# Designing a minibinder for a fungal GST-like protein

The target is the glutathione S-transferase UstS-like C-terminal domain-containing protein from Sordariomycetes.

Target sequence: MASESNVLIFDSLSKEGKIWSHHVLRVLFSLHYKGIPYSFQGIEYPDIIPTFAPTALEPKDDPIEPYEIPVLKLQTSTGFVHYEMNISKIIQALEELKPEPSLRYNTPRTVEYRTRFGPAFTPILQLTVGHVPRILSERSAVAFCEKRKLRWGKPVEQWLEEHPIQQGLAVAEPRLRELGDWLEAVPGPFVDGDGPGYADFTIASLLAFVRAVGLSDVFEAVLGFHPAIRGLYDAVEATQRGNVWCQYLFENGK

Starting binder: KTRFIKIIIFYDDDNGNVEVVTLDLPLDEGLDLLDRIFLLDDISISVTAPDGKKKKGKLKKLEIFVIEVDDDGVKVKSYTYDLSQ

A model of the two together, with the target as the first chain:
């Protein structure tokens, strides 16, 4: 009876009830690609700790963020419950639950992406994240900004001044052009060629995050750095048809 | 064939001192650590050194060595990321 499981994903949604976090999106892209049914529970940022403190989920050794999202809850028909908030362990759980199709988690090209090109999107993340509060509810925006002030040692306003959009795009462009050349080195739109995997869902989730925050000009600029990057995003979109939680991230990119 | 990863982390600690920590990890553990470094929006690091002590600070540079050992020998690929310029 190990085949009967309920998957529930916890996330902090935007004020319009939309998924925006690239950490969540790459899990959801993986779930949909594997055909694993799941449900979704939104929580406000200030409610994260009270939601998980009474559960079996062990907190991190991190006083600023003892619990992080996404959280996966896996429950069997016999009542066994497992909570996980470590994304690598979440992905491993999905591979164990349904090995096929594979997420290609550690193929040689995926290893090369995760090492050689790992920081390629960091300037894009840095220029984007300070804009997140505008898409959150007031309660969640306050909590988000307080957490970031503790983590960064500076308020969001100063972070935005230190990470202007054009500077981040300029730093990212040569790295992303090199990534695009590397993607073209094999036939097919994906890191491993003709089949998608975790690296593709990670890249697409980073791009979708920029779009979800409302930075459409940045999104188009990044996709414009190399045709292989746009090709990868479009190929991931094709794997996500019928994904009701994520469809809004693809409608404007047709 | 055995795969592992050496990660050399250059960082400014909370007192402003330039520090270095070297981690020798199985490949899967090292890749998961790199994801947490690269896919977060800040340059802060928090890692456990080989002596068991926590090391925290602001990331300045990474040197990454992917190491494969088999019957034919040792292959190493290396990458450097300098965030301080």
């Amino acid at each position: 009876m190990a085949s009967e499981s309920n998957v529930l994903i916890f996330d902090s949604l935007s004020k319009e009830g939309k998924i925006w976090s690239h950490h969540v999106l790459r899990v959801l892209f993986s779930l949909h690609y594997k055909g694993i049914p799941y449900s979704f529970q939104g929580i406000e940022y200030p409610d994260i700790i009270p939601t998980f403190a009474p559960t079996a989920l062990e907190p991190k050794d991190d006083p600023i963020e003892p619990y992080e999202i996404p959280v996966l809850k896996l429950q069997t028909s016999t009542g066994f419950v497992h909570y996980e908030m470590n994304i690598s362990k979440i992905i491993q759980a999905l591979e164990e639950l349904k090995p096929e199709p594979s997420l290609r988690y550690n193929t040689p090209r995926t290893v090369e992406y995760r090492t050689r090109f790992g920081p390629a999107f960091t300037p894009i993340l840095q220029l984007t994240v300070g804009h997140v509060p505008r898409i959150l509810s007031e309660r969640s925006a306050v909590a988000f900004c307080e957490k970031r002030k503790l983590r960064w040692g500076k308020p969001v306003e100063q972070w935005l001044e230190e990470h202007p959009i054009q500077q981040g795009l300029a730093v990212a462009e040569p790295r992303l052009r090199e990534l695009g050349d590397w993607l073209e080195a094999v036939p097919g739109p994906f890191v491993d060629g003709d089949g998608p995997g975790y690296a593709d869902f990670t890249i697409a989730s980073l791009l979708a995050f920029v779009r979800a925050v409302g930075l459409s000009d940045v999104f188009e600029a990044v996709l414009g750095f190399h045709p292989a990057i746009r090709g990868l995003y479009d190929a991931v979109e094709a794997t996500q048809r019928g994904n009701v939680w994520c469809q809004y991230l693809f409608e404007n990119g047709k | 064939k055995t795969r592992f990863i050496k990660i050399i982390i250059f960082y400014d600690d909370d007192n402003g001192n330039v520090e270095v920590v070297t981690l020798d990890l199985p490949l899967d553990e090292g890749l998961d650590l790199l994801d947490r470094i690269f896919l977060l929006d800040d340059i802060s690091i928090s890692v456990t050194a080989p002596d068991g002590k926590k090391k925290k600070g602001k990331l300045k540079k990474l040197e990454i060595f992917v190491i494969e050992v088999d019957d034919d020998g040792v292959k190493v690929k290396s990458y450097t990321y300098d965030l301080s310029q």

Every structure and binding outcome here is computed rather than measured.

## The helix and its neighboring loops

I'm tempted to drop the binder substitutions Ile5Met/Leu31Phe/Asp41Glu/Tyr79Phe. Would I miss a better predicted binder? No, predicted binding falls far below that of the template, the best design so far. In the loop, Glu41 keeps the salt bridge to target Arg148 and reaches Gln126 and Trp159, but loses aspartate's hydrogen bond to Trp152. The other substituted residues keep their partners, and no single culprit can be identified.

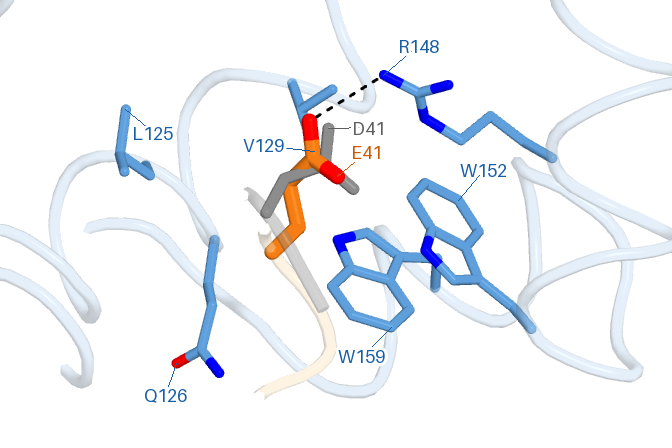
Asp41Glu near target Arg148, Trp152 and Trp159, with the old side chain gray, the new one orange and the target's residues blue. Dashes in these pictures mark polar contacts in a single prediction; some don't hold up in repeat predictions, and the text doesn't count them.

Is Ser44Lys predicted to bind more strongly? No, it appears comparable, so the template stays. Serine has no steady partner, while the longer lysine hydrogen-bonds to the backbone of target Arg151. That bond may be too exposed to water to add much.

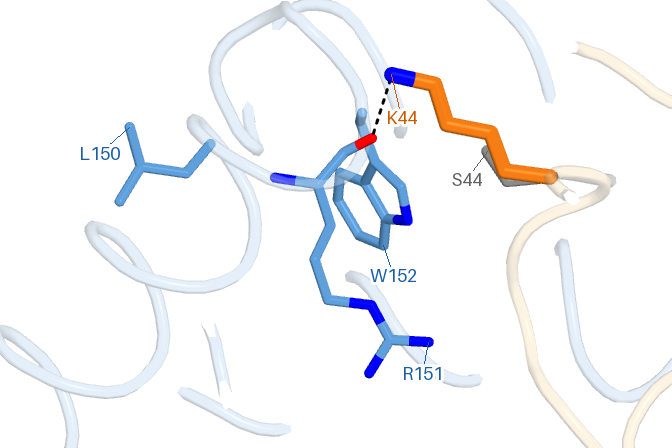
Ser44Lys near target Arg151 and Trp152.

Can I order Lys1Met without worrying about a predicted loss? Yes, binding should hold steady, though the substitution is not adopted. Neither residue at the binder's tip makes lasting contact with the target.

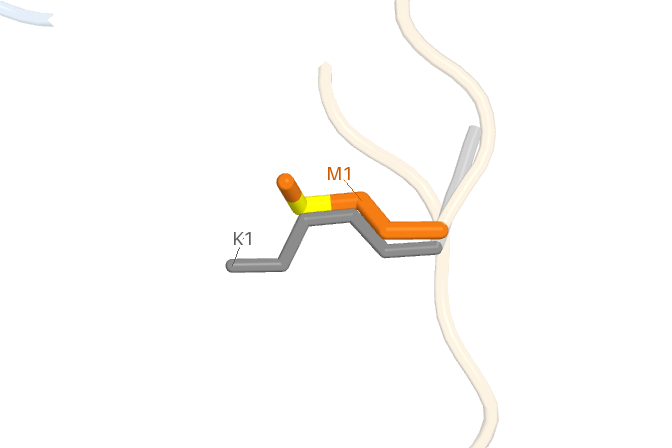
Lys1Met, with no target residue close enough to draw.

Would Leu31Ala disrupt modelled binding? Yes, predicted binding weakens, and leucine stays. On the binder's helix, leucine rests against target Val111 and Arg114, whereas alanine reaches only Arg114. Binder Ile64 and Tyr79 also lose contact with target Thr115, suggesting that leucine helps seat the neighboring sheet.

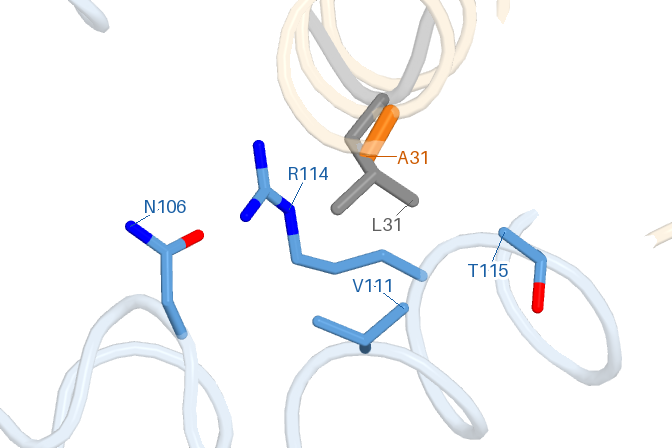
Leu31Ala near target Val111 and Arg114.

Is predicted binding tighter or looser after Ile8Phe/Arg36Asp/Phe38Ile/Asp42Phe? Much looser, so the template stands. Asp36 trades a salt bridge with target Glu68 for a hydrogen bond to Asn86. Ile38 loses a backbone hydrogen bond to target Thr122, and Phe42 lies against Thr122 instead of Trp152. Position 8 remains out of contact. Binder Leu39 also loses its hold on target His22, Thr202 and Leu206, which may mean the end of the helix is unseated.

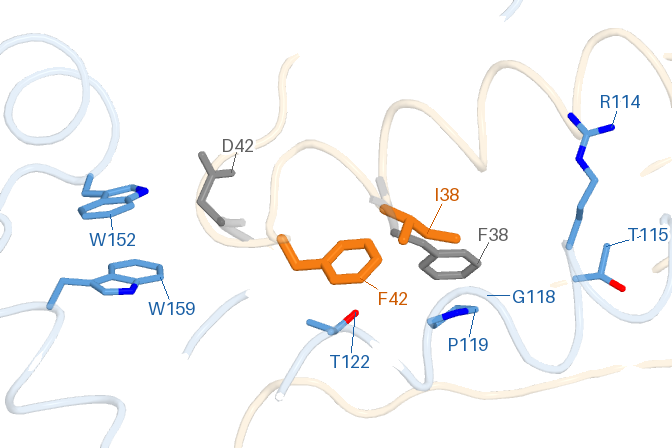
Phe38Ile and Asp42Phe near target Pro119, Thr122 and Trp152.

How does Arg36Lys affect predicted binding strength? It is about the same, and arginine stays. Arginine pairs with target Glu68 but also sits near the like-charged Lys60, while lysine only grazes Asn86. Losing an attraction and a repulsion together may roughly cancel out.

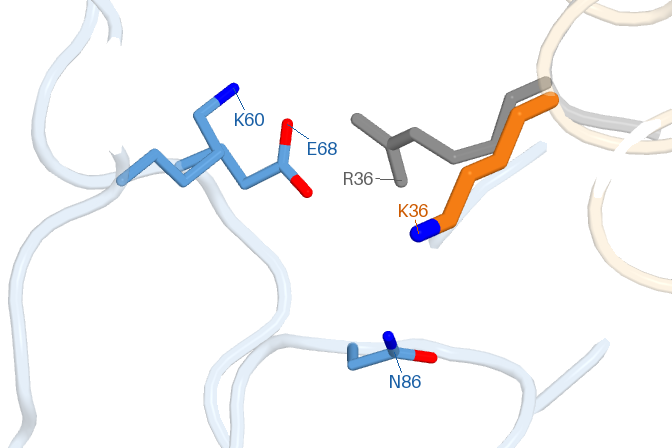
Arg36Lys near target Lys60, Glu68 and Asn86.

If I drop Asp35Ile/Leu40His/Asp41Lys/Asp42Phe, do I miss a better predicted binder? No, drop it: predicted binding is far worse, and the model cannot place the binder reliably. In the template, Asp35 and Asp41 pair with target Arg114 and Arg148, Asp42 leans on Trp152, and Leu40 makes only glancing contact. Removing those acids and adding a positive lysine plausibly spoils the charge match, though the effects cannot be separated.

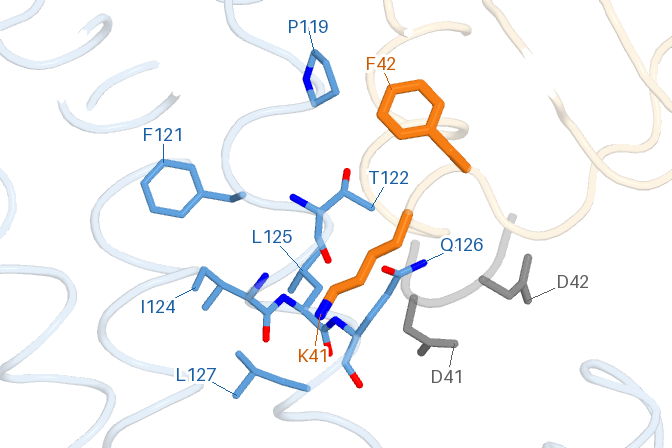
Asp41Lys and Asp42Phe laid onto the earlier design's pose, near target Thr122, Leu125 and Gln126.

## The sheet and the helix beside it

Is Leu27Val/Asp35Asn/Arg36Phe/Tyr79Glu expected to bind more strongly? No, it appears far weaker, with no trustworthy bound arrangement, and is set aside. It removes the charges that pair with target Arg114 and Glu68 and shortens the leucine touching Val111. It also replaces the sheet's aromatic ring against target Thr115 and Arg116 with an acid. Losing Asp35 is common to this step and the previous one, which is suggestive but not conclusive.

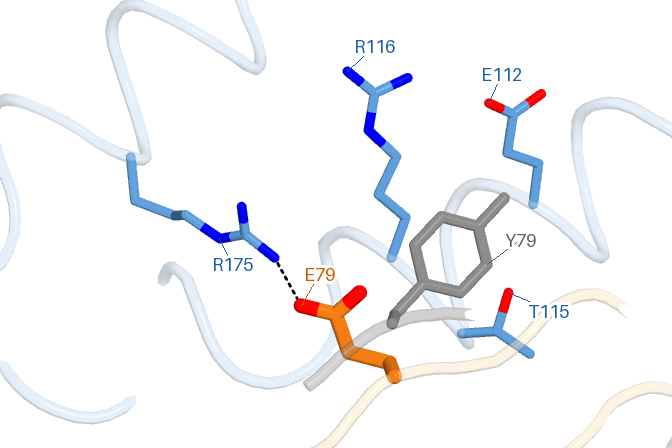
Tyr79Glu near target Glu112, Thr115 and Arg116.

Can I order Tyr81His without risking a predicted loss? Yes, binding should improve, and this becomes the template. On the binder's last strand, histidine keeps tyrosine's packing against target Arg116 and Pro119 and its hydrogen bond to the Thr115 backbone, but gives up the one to Arg116. Binder Leu83 now reaches target Pro119, and binder Asp41 gains a backbone hydrogen bond to target Gln126. The smaller polar ring may let the sheet settle more closely.

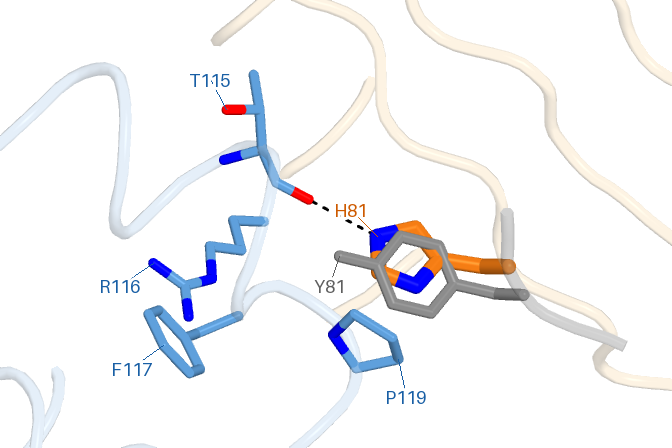
Tyr81His near target Thr115, Arg116 and Pro119.

Would Leu27Ala disrupt modelled binding? No, it looks undisturbed, and the template is unchanged. Alanine cannot reach target Val111, but binder Arg3 now lies against that residue, perhaps compensating. Binder Asp32 loses its links to target Tyr105 and Arg114 and gains one to Asn86, with no evident net cost.

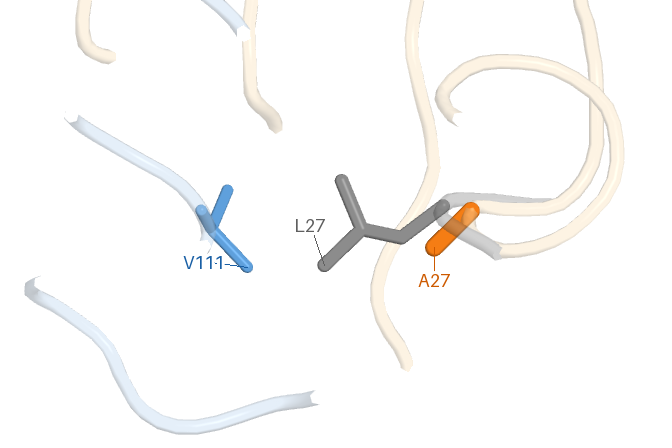
Leu27Ala near target Val111.

Does Leu27Phe/Asp28Glu/Leu34Val/Leu40Met give tighter or looser predicted binding? Neither, really, so none is kept. Phe27 extends its packing from target Val111 to Asn106, and Glu28 preserves the hydrogen bond to Asn106. The shorter Val34 only brushes target Thr115, while Met40 is as marginal as leucine. Small gains and losses may balance.

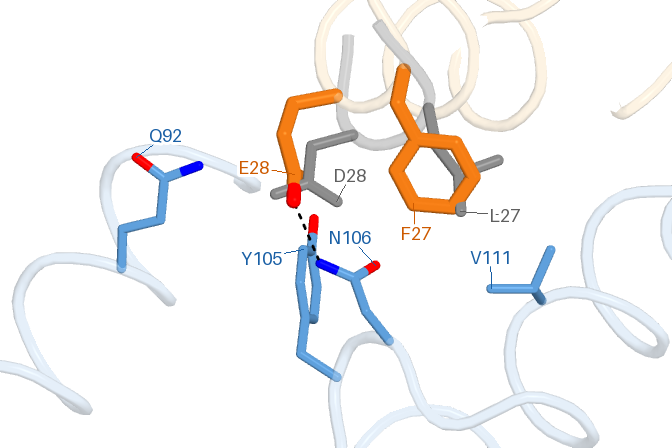
Leu27Phe and Asp28Glu near target Tyr105, Asn106 and Val111.

What does Ile5Val/Asp32Gln/Phe38Leu/Asp42His do to predicted binding strength? It decreases, and the template stays. Val5 loses a faint contact with target Thr115, and neutral Gln32 still touches Ser88 but gives up aspartate's polar bonds. Leu38 retains only target Pro119, while His42 shifts from Trp152 to Thr122. Binder Leu39 again loses its links to target His22 and Thr202, as it did when positions 38 and 42 last changed together.

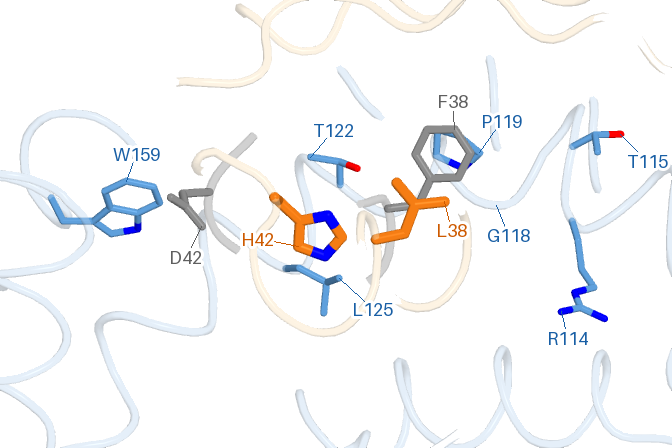
Phe38Leu and Asp42His near target Gly118, Pro119 and Thr122.

Would dropping Ile5Leu/Ile8Thr/Ser44Lys/Leu83Phe mean missing a better predicted binder? Yes, keep it: predicted binding improves, and it becomes the template. Leu5 packs against target Thr115, which isoleucine only grazed, and Phe83 offers Pro119 an aromatic face, a common partner for proline. Lys44 again bonds to the target's Arg151 backbone, while Thr8 makes no steady contact. Binder Arg3, Leu27 and Asp28 gain contacts around target Tyr105 and Asn106, although binder Leu31 loses Val111 and Asp32 loses Tyr105 and Arg114. Since Ser44Lys alone was neutral, improved packing is a plausible explanation, but the credit belongs to the set.

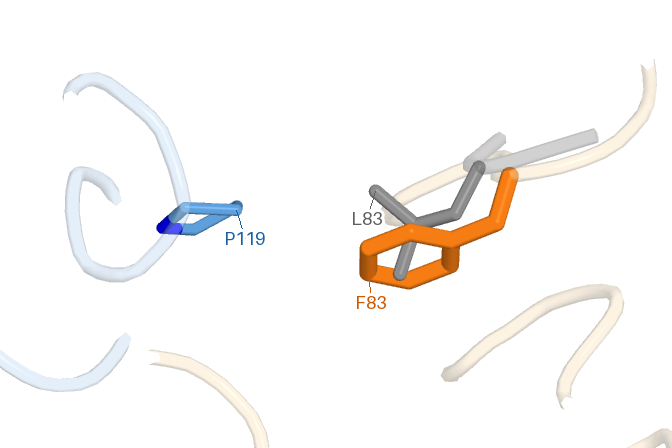
Leu83Phe near target Pro119.

## Along the helix and into the loop

Is Asp35Phe/Leu39Gln/Ile43Gln/Ile64Thr predicted to bind more strongly? No, it appears weaker and is not kept. Phe35 packs against target Arg26 and Ile87 but forfeits aspartate's salt bridge to Arg114 and hydrogen bond to Tyr198. Polar Gln39 touches target His23 in place of His22, Thr202 and Leu206. Thr64 loosens from target Thr115, and position 43 remains peripheral. Both charge pairing and nonpolar packing seem to suffer.

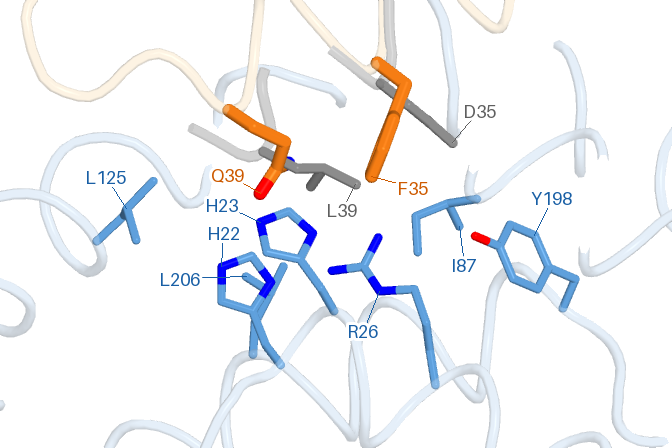
Leu39Gln and Asp35Phe near target His23, Arg26, Ile87 and Leu206.

Can I order Leu31Phe without worrying about a predicted loss? No, binding likely drops, so leucine remains. The ring reaches target Val111 and still touches Arg114, but the backbone hydrogen bond to Arg114 disappears. Binder Arg3, Leu5 and Leu27 also lose contacts. With alanine worse too, this spot seems to suit a medium-sized side chain.

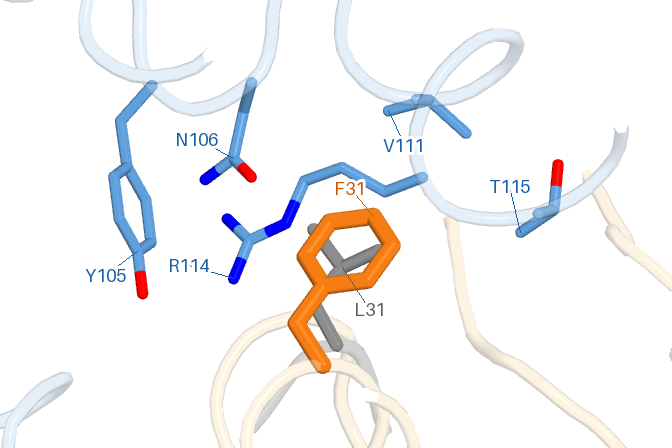
Leu31Phe near target Val111, Arg114 and Thr115.

Would Leu5Val/Phe38Ala/Leu39Ala/Asp42Glu disrupt modelled binding? Yes, predicted binding declines, and the template holds. Val5 loses target Thr115, and Ala39 no longer reaches Thr202 or Leu206. Ala38 still meets target Gly118 and Pro119, but with much less surface to offer. Glu42 gains packing against target Arg151, Trp152 and Trp159, apparently too little to offset the trimmed side chains.

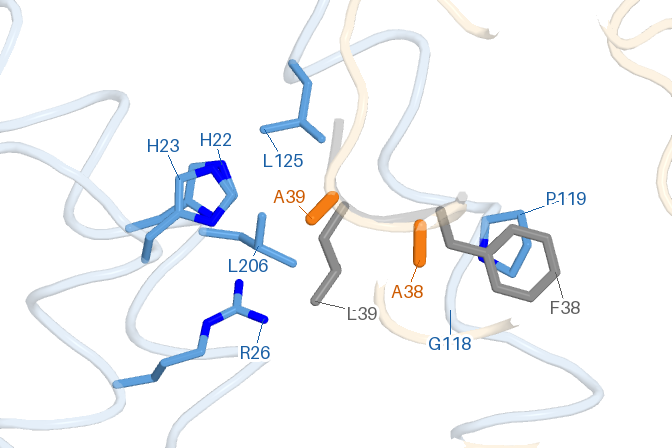
Phe38Ala and Leu39Ala near target His22, Pro119 and Leu206.

Is predicted binding tighter or looser with Asp32Gly/Arg36Asn/Leu40Ile/Asp41Glu? Neither, so the template stays. Gly32 gives up the hydrogen bond to target Ser88, Asn36 leaves both Glu68 and Lys60, and Ile40 remains marginal. Glu41 preserves the bonds to target Gln126, Arg148 and Trp152 while adding packing that includes Leu125 and Trp159. Either acid can evidently fit here, although its extra contacts could be masking losses elsewhere.

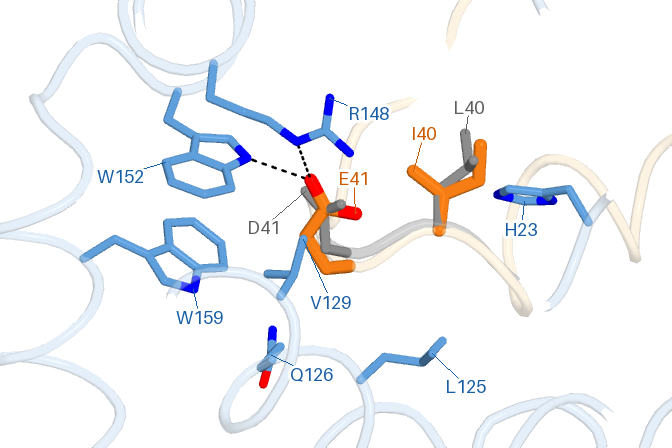
Asp41Glu and Leu40Ile near target Leu125, Arg148 and Trp152.

## What the target wants

The best design carries Ile5Leu/Ile8Thr/Ser44Lys/Tyr81His/Leu83Phe. It is predicted to bind better than the starting binder, with a confidently modelled interface.

Its sequence: KTRFLKITIFYDDDNGNVEVVTLDLPLDEGLDLLDRIFLLDDIKISVTAPDGKKKKGKLKKLEIFVIEVDDDGVKVKSYTHDFSQ

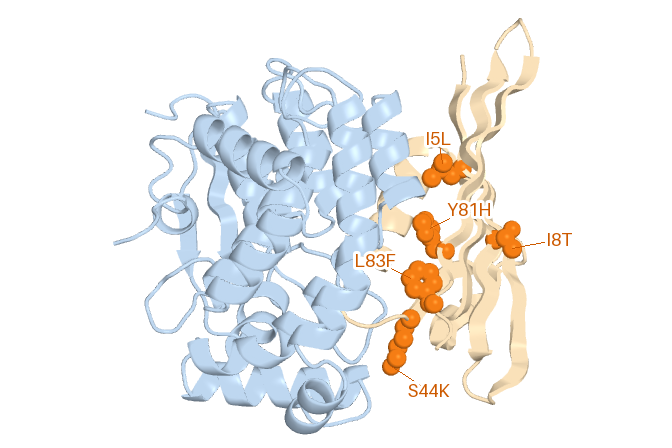
The whole final complex, with the target pale blue, the binder pale orange and side chains that differ from the start as orange spheres.

The predictions favor close packing along the target's stretch from Val111 to Pro119. The clearest evidence is for leucine at binder position 31, rather than alanine or phenylalanine, and histidine rather than tyrosine at 81. Binder Leu5, Leu34, Ile64, Val66 and Tyr79 surround target Thr115, while Phe38 and Phe83 cover Pro119. Binder Leu39 supplies nonpolar bulk against target Thr202 and Leu206.

They also favor acids facing the target's arginines: binder Asp35 against Arg114, and aspartate or glutamate at 41 against Arg148. Binder positions 1, 27, 36 and 44 tolerate the single substitutions tried.

The predictions argue against removing those acids, shrinking binder positions 38 and 39, or making 39 polar. Those warnings rest on combined substitutions, so they are less certain than the preferences at 31 and 81.